Sequence variants of an antibody Fv against a trigger factor C-terminal domain-containing protein

The starting design is an antibody Fv that sits across a mostly helical surface of the trigger factor C-terminal domain-containing protein from Candidatus Moranbacteria. All structures and binding outcomes described here are computer predictions, not measurements.

Target: MALDQEALKKELIEAFHLEDVPEDKQEMLLAKIGESLMKRIFLETMEKMGDDGVKEYEALLEKEPTQETIEVFLESKIPGYNIFIRGVVTKFKEEMVEGAK

Starting design: VH: QITLKESGPTLVKPTQTLTLTCTVSGFSRLTYIGHWIRQPPGKALEWLGVIFDNRIKGYNAAFMSRLTITKDNSKNQVVLTMNNMDPVDTATYYCARQDVSVIALNYWGQGTLVTVSS VL: DIQMTQSPSSLSASVGDRVTITCKASQDVPKELAWYQQKPGKAPKLLIYDAKKLHTGVPDRFSGSGYGTDFTFTISSLQPEDIATYFCQQDIFLSSTFGQGTKLEIK

Numbering runs sequentially along each chain, without an antibody scheme, and binder residues are labelled heavy or light. Heavy I33, F52, V100 and I103 cover the target helix from K39 to E47, while heavy R29 pairs with target E47. Light D91 forms a salt bridge with target K39, light F93 lies alongside, and light CDR-L1 reaches target L29, K32 and M96. Each variant is built on and compared with the working design, the best one up to that point.

1. Heavy S28D + heavy D99F alters a CDR-H1 serine that hydrogen-bonds to target D51 and a CDR-H3 aspartate that grazes target L43. The variant underperforms in silico and is set aside. Its placement on the target is uncertain. Repulsion between heavy D28 and target D51 is plausible, but cannot be separated from the effect of the bulky phenylalanine.

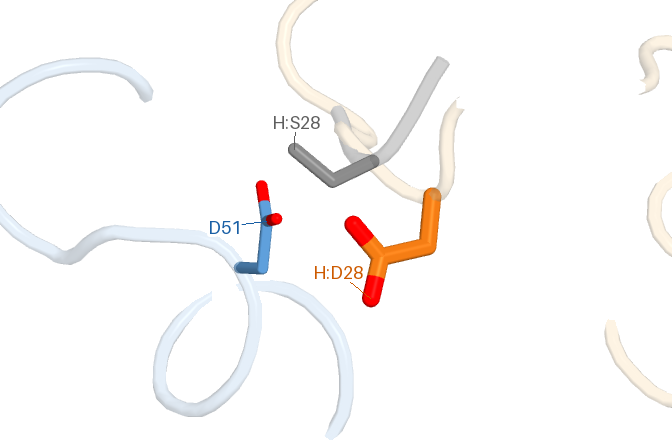
Heavy S28D is overlaid on the earlier pose near target D51, with the old side chain gray, the new one orange and the target residue blue. The close-ups each come from a single predicted structure, whose polar contacts are dashed; some don't hold up in repeat predictions, and the text doesn't count them.

2. Heavy T31G + heavy V100L changes a CDR-H1 threonine touching target V54 and a CDR-H3 valine resting on target L43, E44 and E47. The predicted gain is large, and this becomes the working design. Leucine keeps the valine's partners, while glycine only skims target L43 and M46. Heavy R55 gains a hydrogen bond to the target P65 backbone, and light K31 leaves target E95. Leucine may fill its site better, or glycine may let the loop settle, but neither change is tested alone.

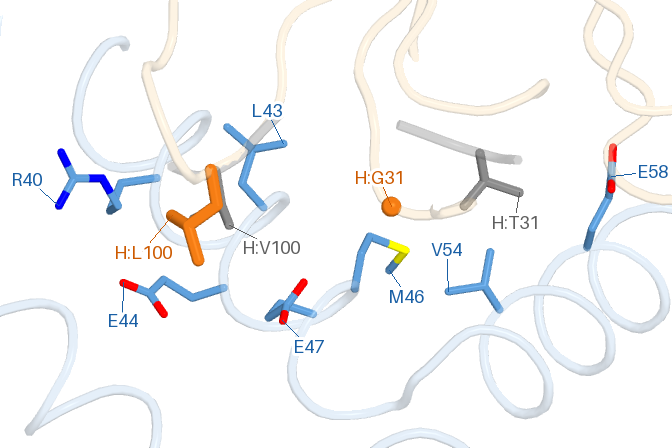
Heavy T31G + heavy V100L is shown with target R40, L43, E44, M46, E47, V54 and E58.

3. Light D91N replaces the CDR-L3 aspartate that meets target K39 through a salt bridge and a backbone hydrogen bond. A large predicted loss follows, so the aspartate stays. No reliable binding geometry emerges. Because asparagine is nearly the same size but neutral, the missing negative charge is the likely cause.

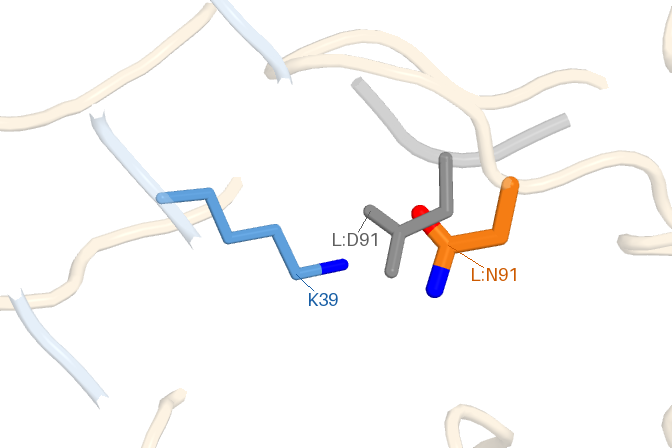
Light D91N is shown beside target K39.

4. Heavy R55H + heavy D99M changes the CDR-H2 arginine that touches target L61 and I70 and bonds to the P65 backbone, along with the aspartate near target L43. The pair underperforms markedly in silico and is dropped. The complex is too uncertain to assign contacts. Histidine may lack the necessary reach, although both variants that replace heavy D99 fare poorly, so that aspartate could also matter, perhaps for loop shape.

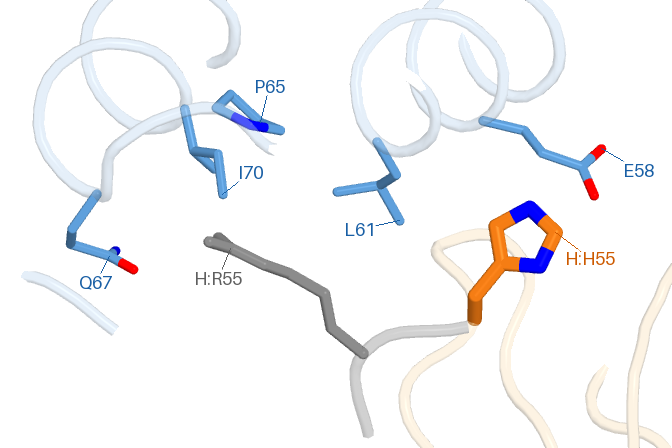
Heavy R55H is overlaid on the earlier pose with target E58, L61, P65, Q67 and I70.

5. Light K52G + light D91F replaces a CDR-L2 lysine bonded to the target G99 backbone and the aspartate paired with target K39. The result is a large predicted loss, and neither change is kept. The Fv cannot be placed reliably. Judging from light D91N, losing the acid could suffice, which leaves the role of light K52 unresolved.

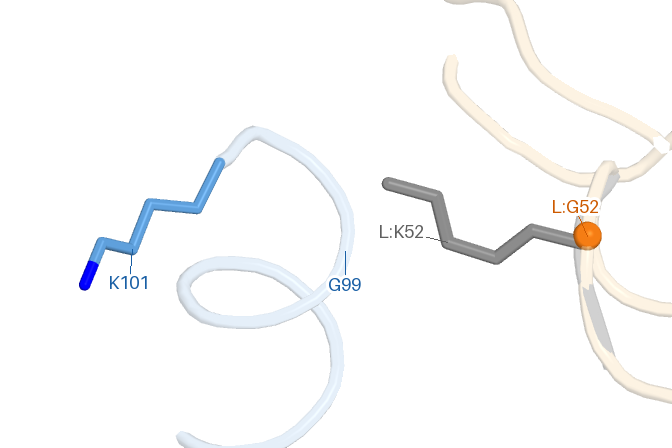
Light K52G is overlaid on the earlier pose with target G99 and K101.

6. Light F93N exchanges a CDR-L3 ring lying against target E35, M38 and K39 for a small amide. Predicted binding is essentially unchanged, and phenylalanine is retained. Asparagine touches only target E35, while light E32 gains a salt bridge to target R40. Either the ring contributes little or the new charge pair offsets its removal.

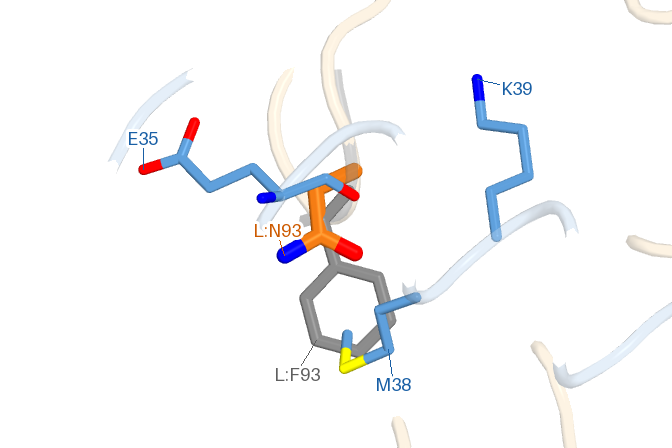
Light F93N is shown with target E35, M38 and K39.

7. Light P30R changes a CDR-L1 proline that contacts target K32 and M96. This variant underperforms by a wide margin in silico and is discarded. Its binding mode is unresolved, but a long, positive side chain probably suits neither the nearby lysine nor the nonpolar methionine.

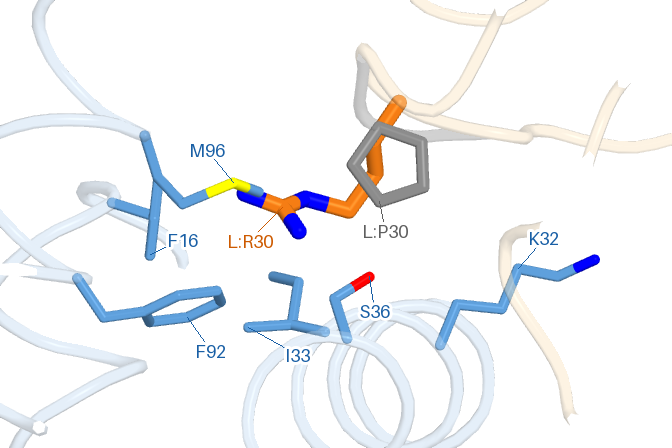
Light P30R is overlaid on the earlier pose with target F16, K32, I33, S36, F92 and M96.

8. Heavy L30W + heavy G31F alters adjacent CDR-H1 residues. The leucine touches target D51, V54 and K55 and bonds to D51 through its backbone, while the glycine skims target L43 and M46. The predicted loss is large, and the working design stands. Tryptophan keeps the leucine's contacts and adds a hydrogen bond to target E58, and phenylalanine reaches target F42, L43, M46 and V54. Other contacts also appear, but heavy I33 loses target K39 and F42, and heavy D53 loses its bond to target Y57. Together, the two rings may push the heavy chain out of a better arrangement.

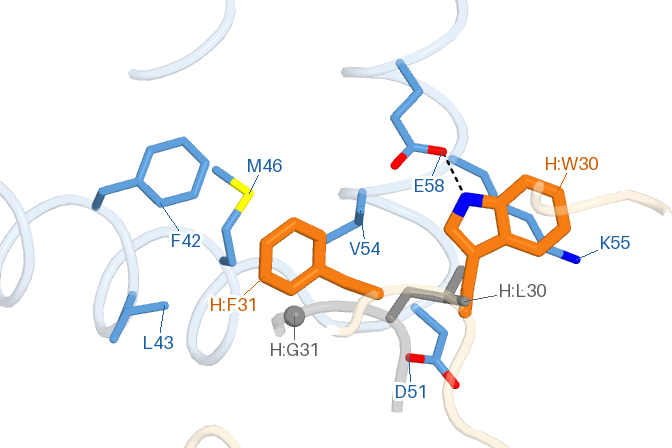
Heavy L30W + heavy G31F is shown with target F42, L43, M46, D51, V54, K55 and E58.

9. Heavy F52Q replaces the CDR-H2 phenylalanine seated against target K39 and F42. It brings a predicted loss and is not adopted. Glutamine retains only target F42, and the bond between heavy D53 and target Y57 disappears, although light I2 now touches target K32. A ring probably covers the target's phenylalanine and the lysine's hydrocarbon stem better than a flexible amide does.

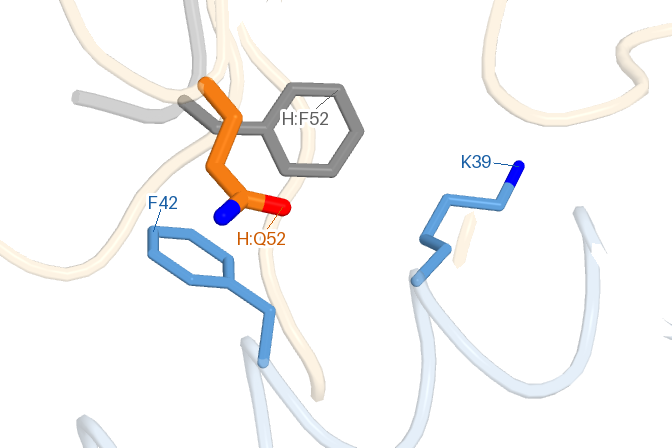
Heavy F52Q is shown with target K39 and F42.

10. Light F93V puts a small branched side chain in place of the ring on target E35, M38 and K39. The variant is about level with the working design in silico and is not carried forward. Valine contacts target K32 and E35, and heavy R55 loses its bond to target P65. Taken with light F93N, this suggests that the position does not need an aromatic residue.

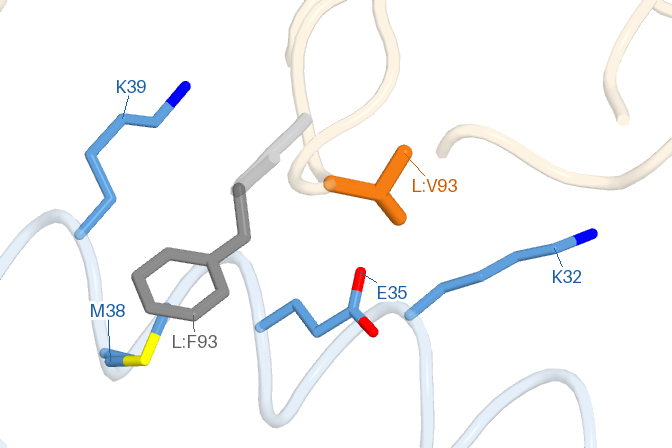
Light F93V is shown with target K32, E35, M38 and K39.

11. Light I92S changes a CDR-L3 isoleucine that leans on target E35. The variant outperforms the working design in silico and replaces it. Serine still touches target E35, now hydrogen-bonds to it, and bonds through its backbone to target K39. Light P30 also gains contact with target I33, and light K31 with target F92. A small hydroxyl side chain likely suits these charged neighbours better than a bulky hydrocarbon.

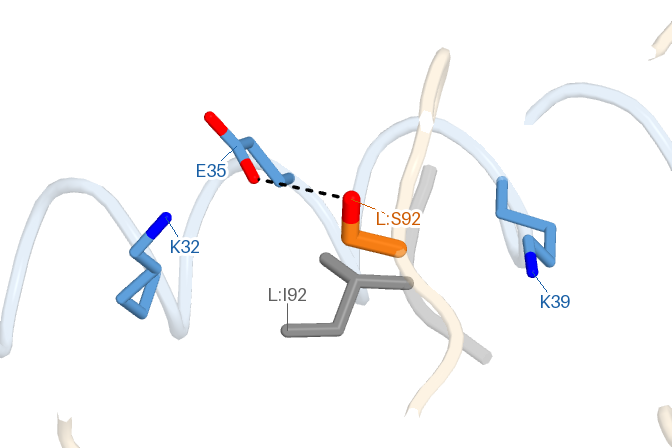
Light I92S is shown with target K32, E35 and K39.

12. Light P30L replaces the proline, which now rests against target K32 and I33. There is a predicted gain, and the change joins the working design. Leucine holds both contacts and extends to target M96. Light Y67 picks up target G99, while three interactions lapse: heavy I103 with target K39, light Q27 with target K32, and light K31 with target F92. The contrast with arginine suggests that this patch accepts added size when it is nonpolar.

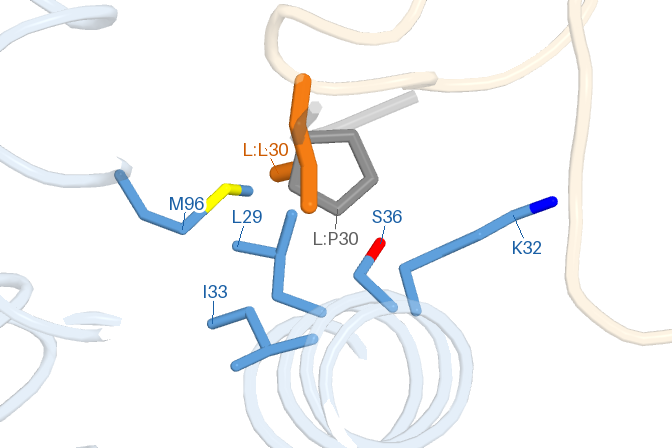
Light P30L is shown with target L29, K32, I33, S36 and M96.

13. Light K31N changes a CDR-L1 lysine that touches target M96 and lies near the similarly charged target R40. The predicted effect is neutral, so lysine remains. Asparagine only brushes target M96 and G99, and light E32 forms a salt bridge with target K32. Relief of repulsion may balance the reduced packing.

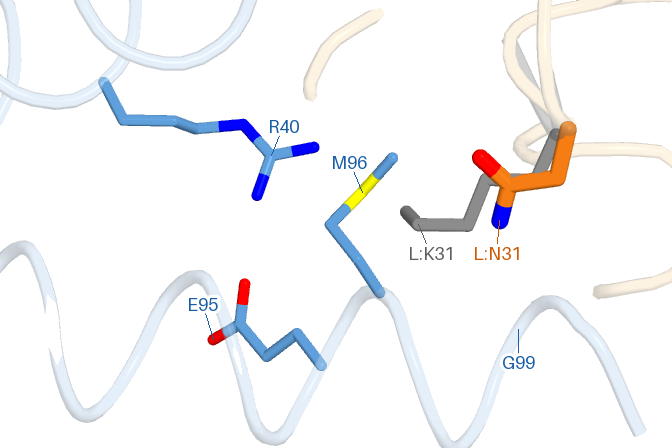
Light K31N is shown with target R40, E95, M96 and G99.

14. Heavy N54R lengthens a CDR-H2 residue in marginal contact with target E58 and L61. Neither a clear gain nor a loss is predicted, and asparagine is kept. Arginine lies along target L61 and E62 and forms a salt bridge with E64. Target E58 loses both its bond to heavy N73 and its proximity to the like-charged heavy D72. The contacts do not clearly explain why the new salt bridge brings no benefit.

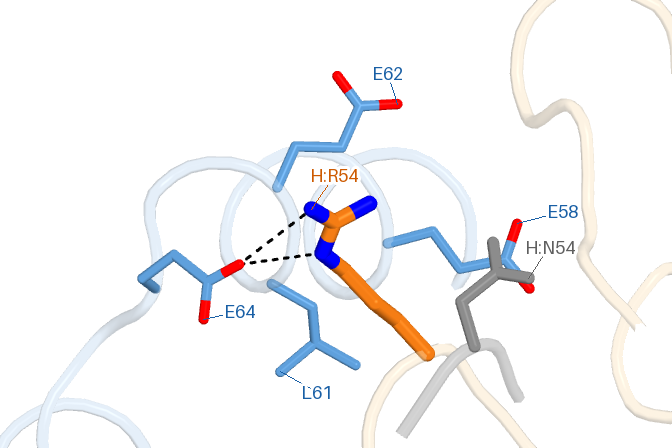
Heavy N54R is shown with target E58, L61, E62 and E64.

15. Light K31S shortens the lysine next to target M96 and R40. The variant performs comparably in silico, leaving the working design as it is. Serine contacts target G99 instead. Since asparagine is tolerated too, this position probably has little preference among these polar side chains.

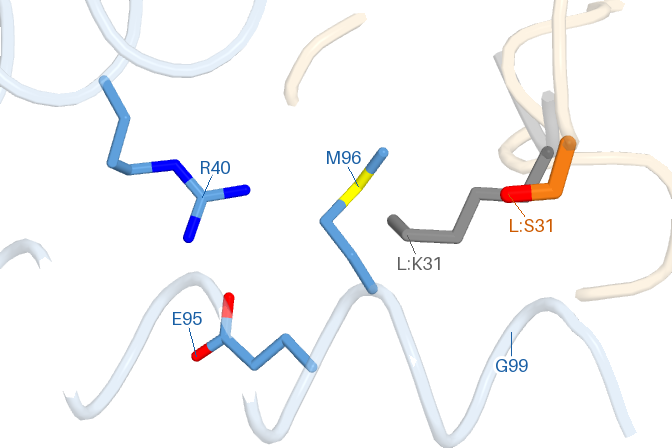
Light K31S is shown with target R40, E95, M96 and G99.

The best design overall is variant 12, which carries heavy T31G + heavy V100L + light I92S + light P30L. It shows a large predicted gain over the starting design, and its interface is modelled with confidence.

Final design: VH: QITLKESGPTLVKPTQTLTLTCTVSGFSRLGYIGHWIRQPPGKALEWLGVIFDNRIKGYNAAFMSRLTITKDNSKNQVVLTMNNMDPVDTATYYCARQDLSVIALNYWGQGTLVTVSS VL: DIQMTQSPSSLSASVGDRVTITCKASQDVLKELAWYQQKPGKAPKLLIYDAKKLHTGVPDRFSGSGYGTDFTFTISSLQPEDIATYFCQQDSFLSSTFGQGTKLEIK

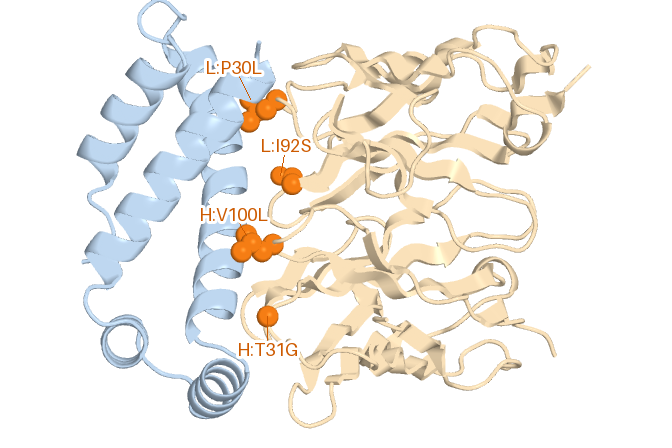
The final complex shows the target in pale blue and the binder in pale orange, with side chains that differ from the start as orange spheres.

The predictions favor a binder that surrounds target K39 with suitable partners: an acid at light 91, which is the clearest single requirement, a small hydrogen-bonding residue at light 92 beside target E35, and an aromatic ring at heavy 52 that also covers target F42. They favor nonpolar packing on either side, with leucine at light 30 spanning target I33 and M96, and leucine at heavy 100 over target L43, the latter supported only in combination with glycine at heavy 31. Heavy R29, I33, D53 and R55 supply further modelled contacts, though none is tested alone. Light 31, light 93 and heavy 54 tolerate the substitutions tried.

The predictions argue against neutralizing light D91, placing arginine at light 30, trading the heavy F52 ring for an amide, or putting large rings at both heavy 30 and 31. Replacing heavy D99 also calls for caution, although that evidence comes only from paired changes. On this surface, matching the local charge and shape appears to matter more than adding contacts.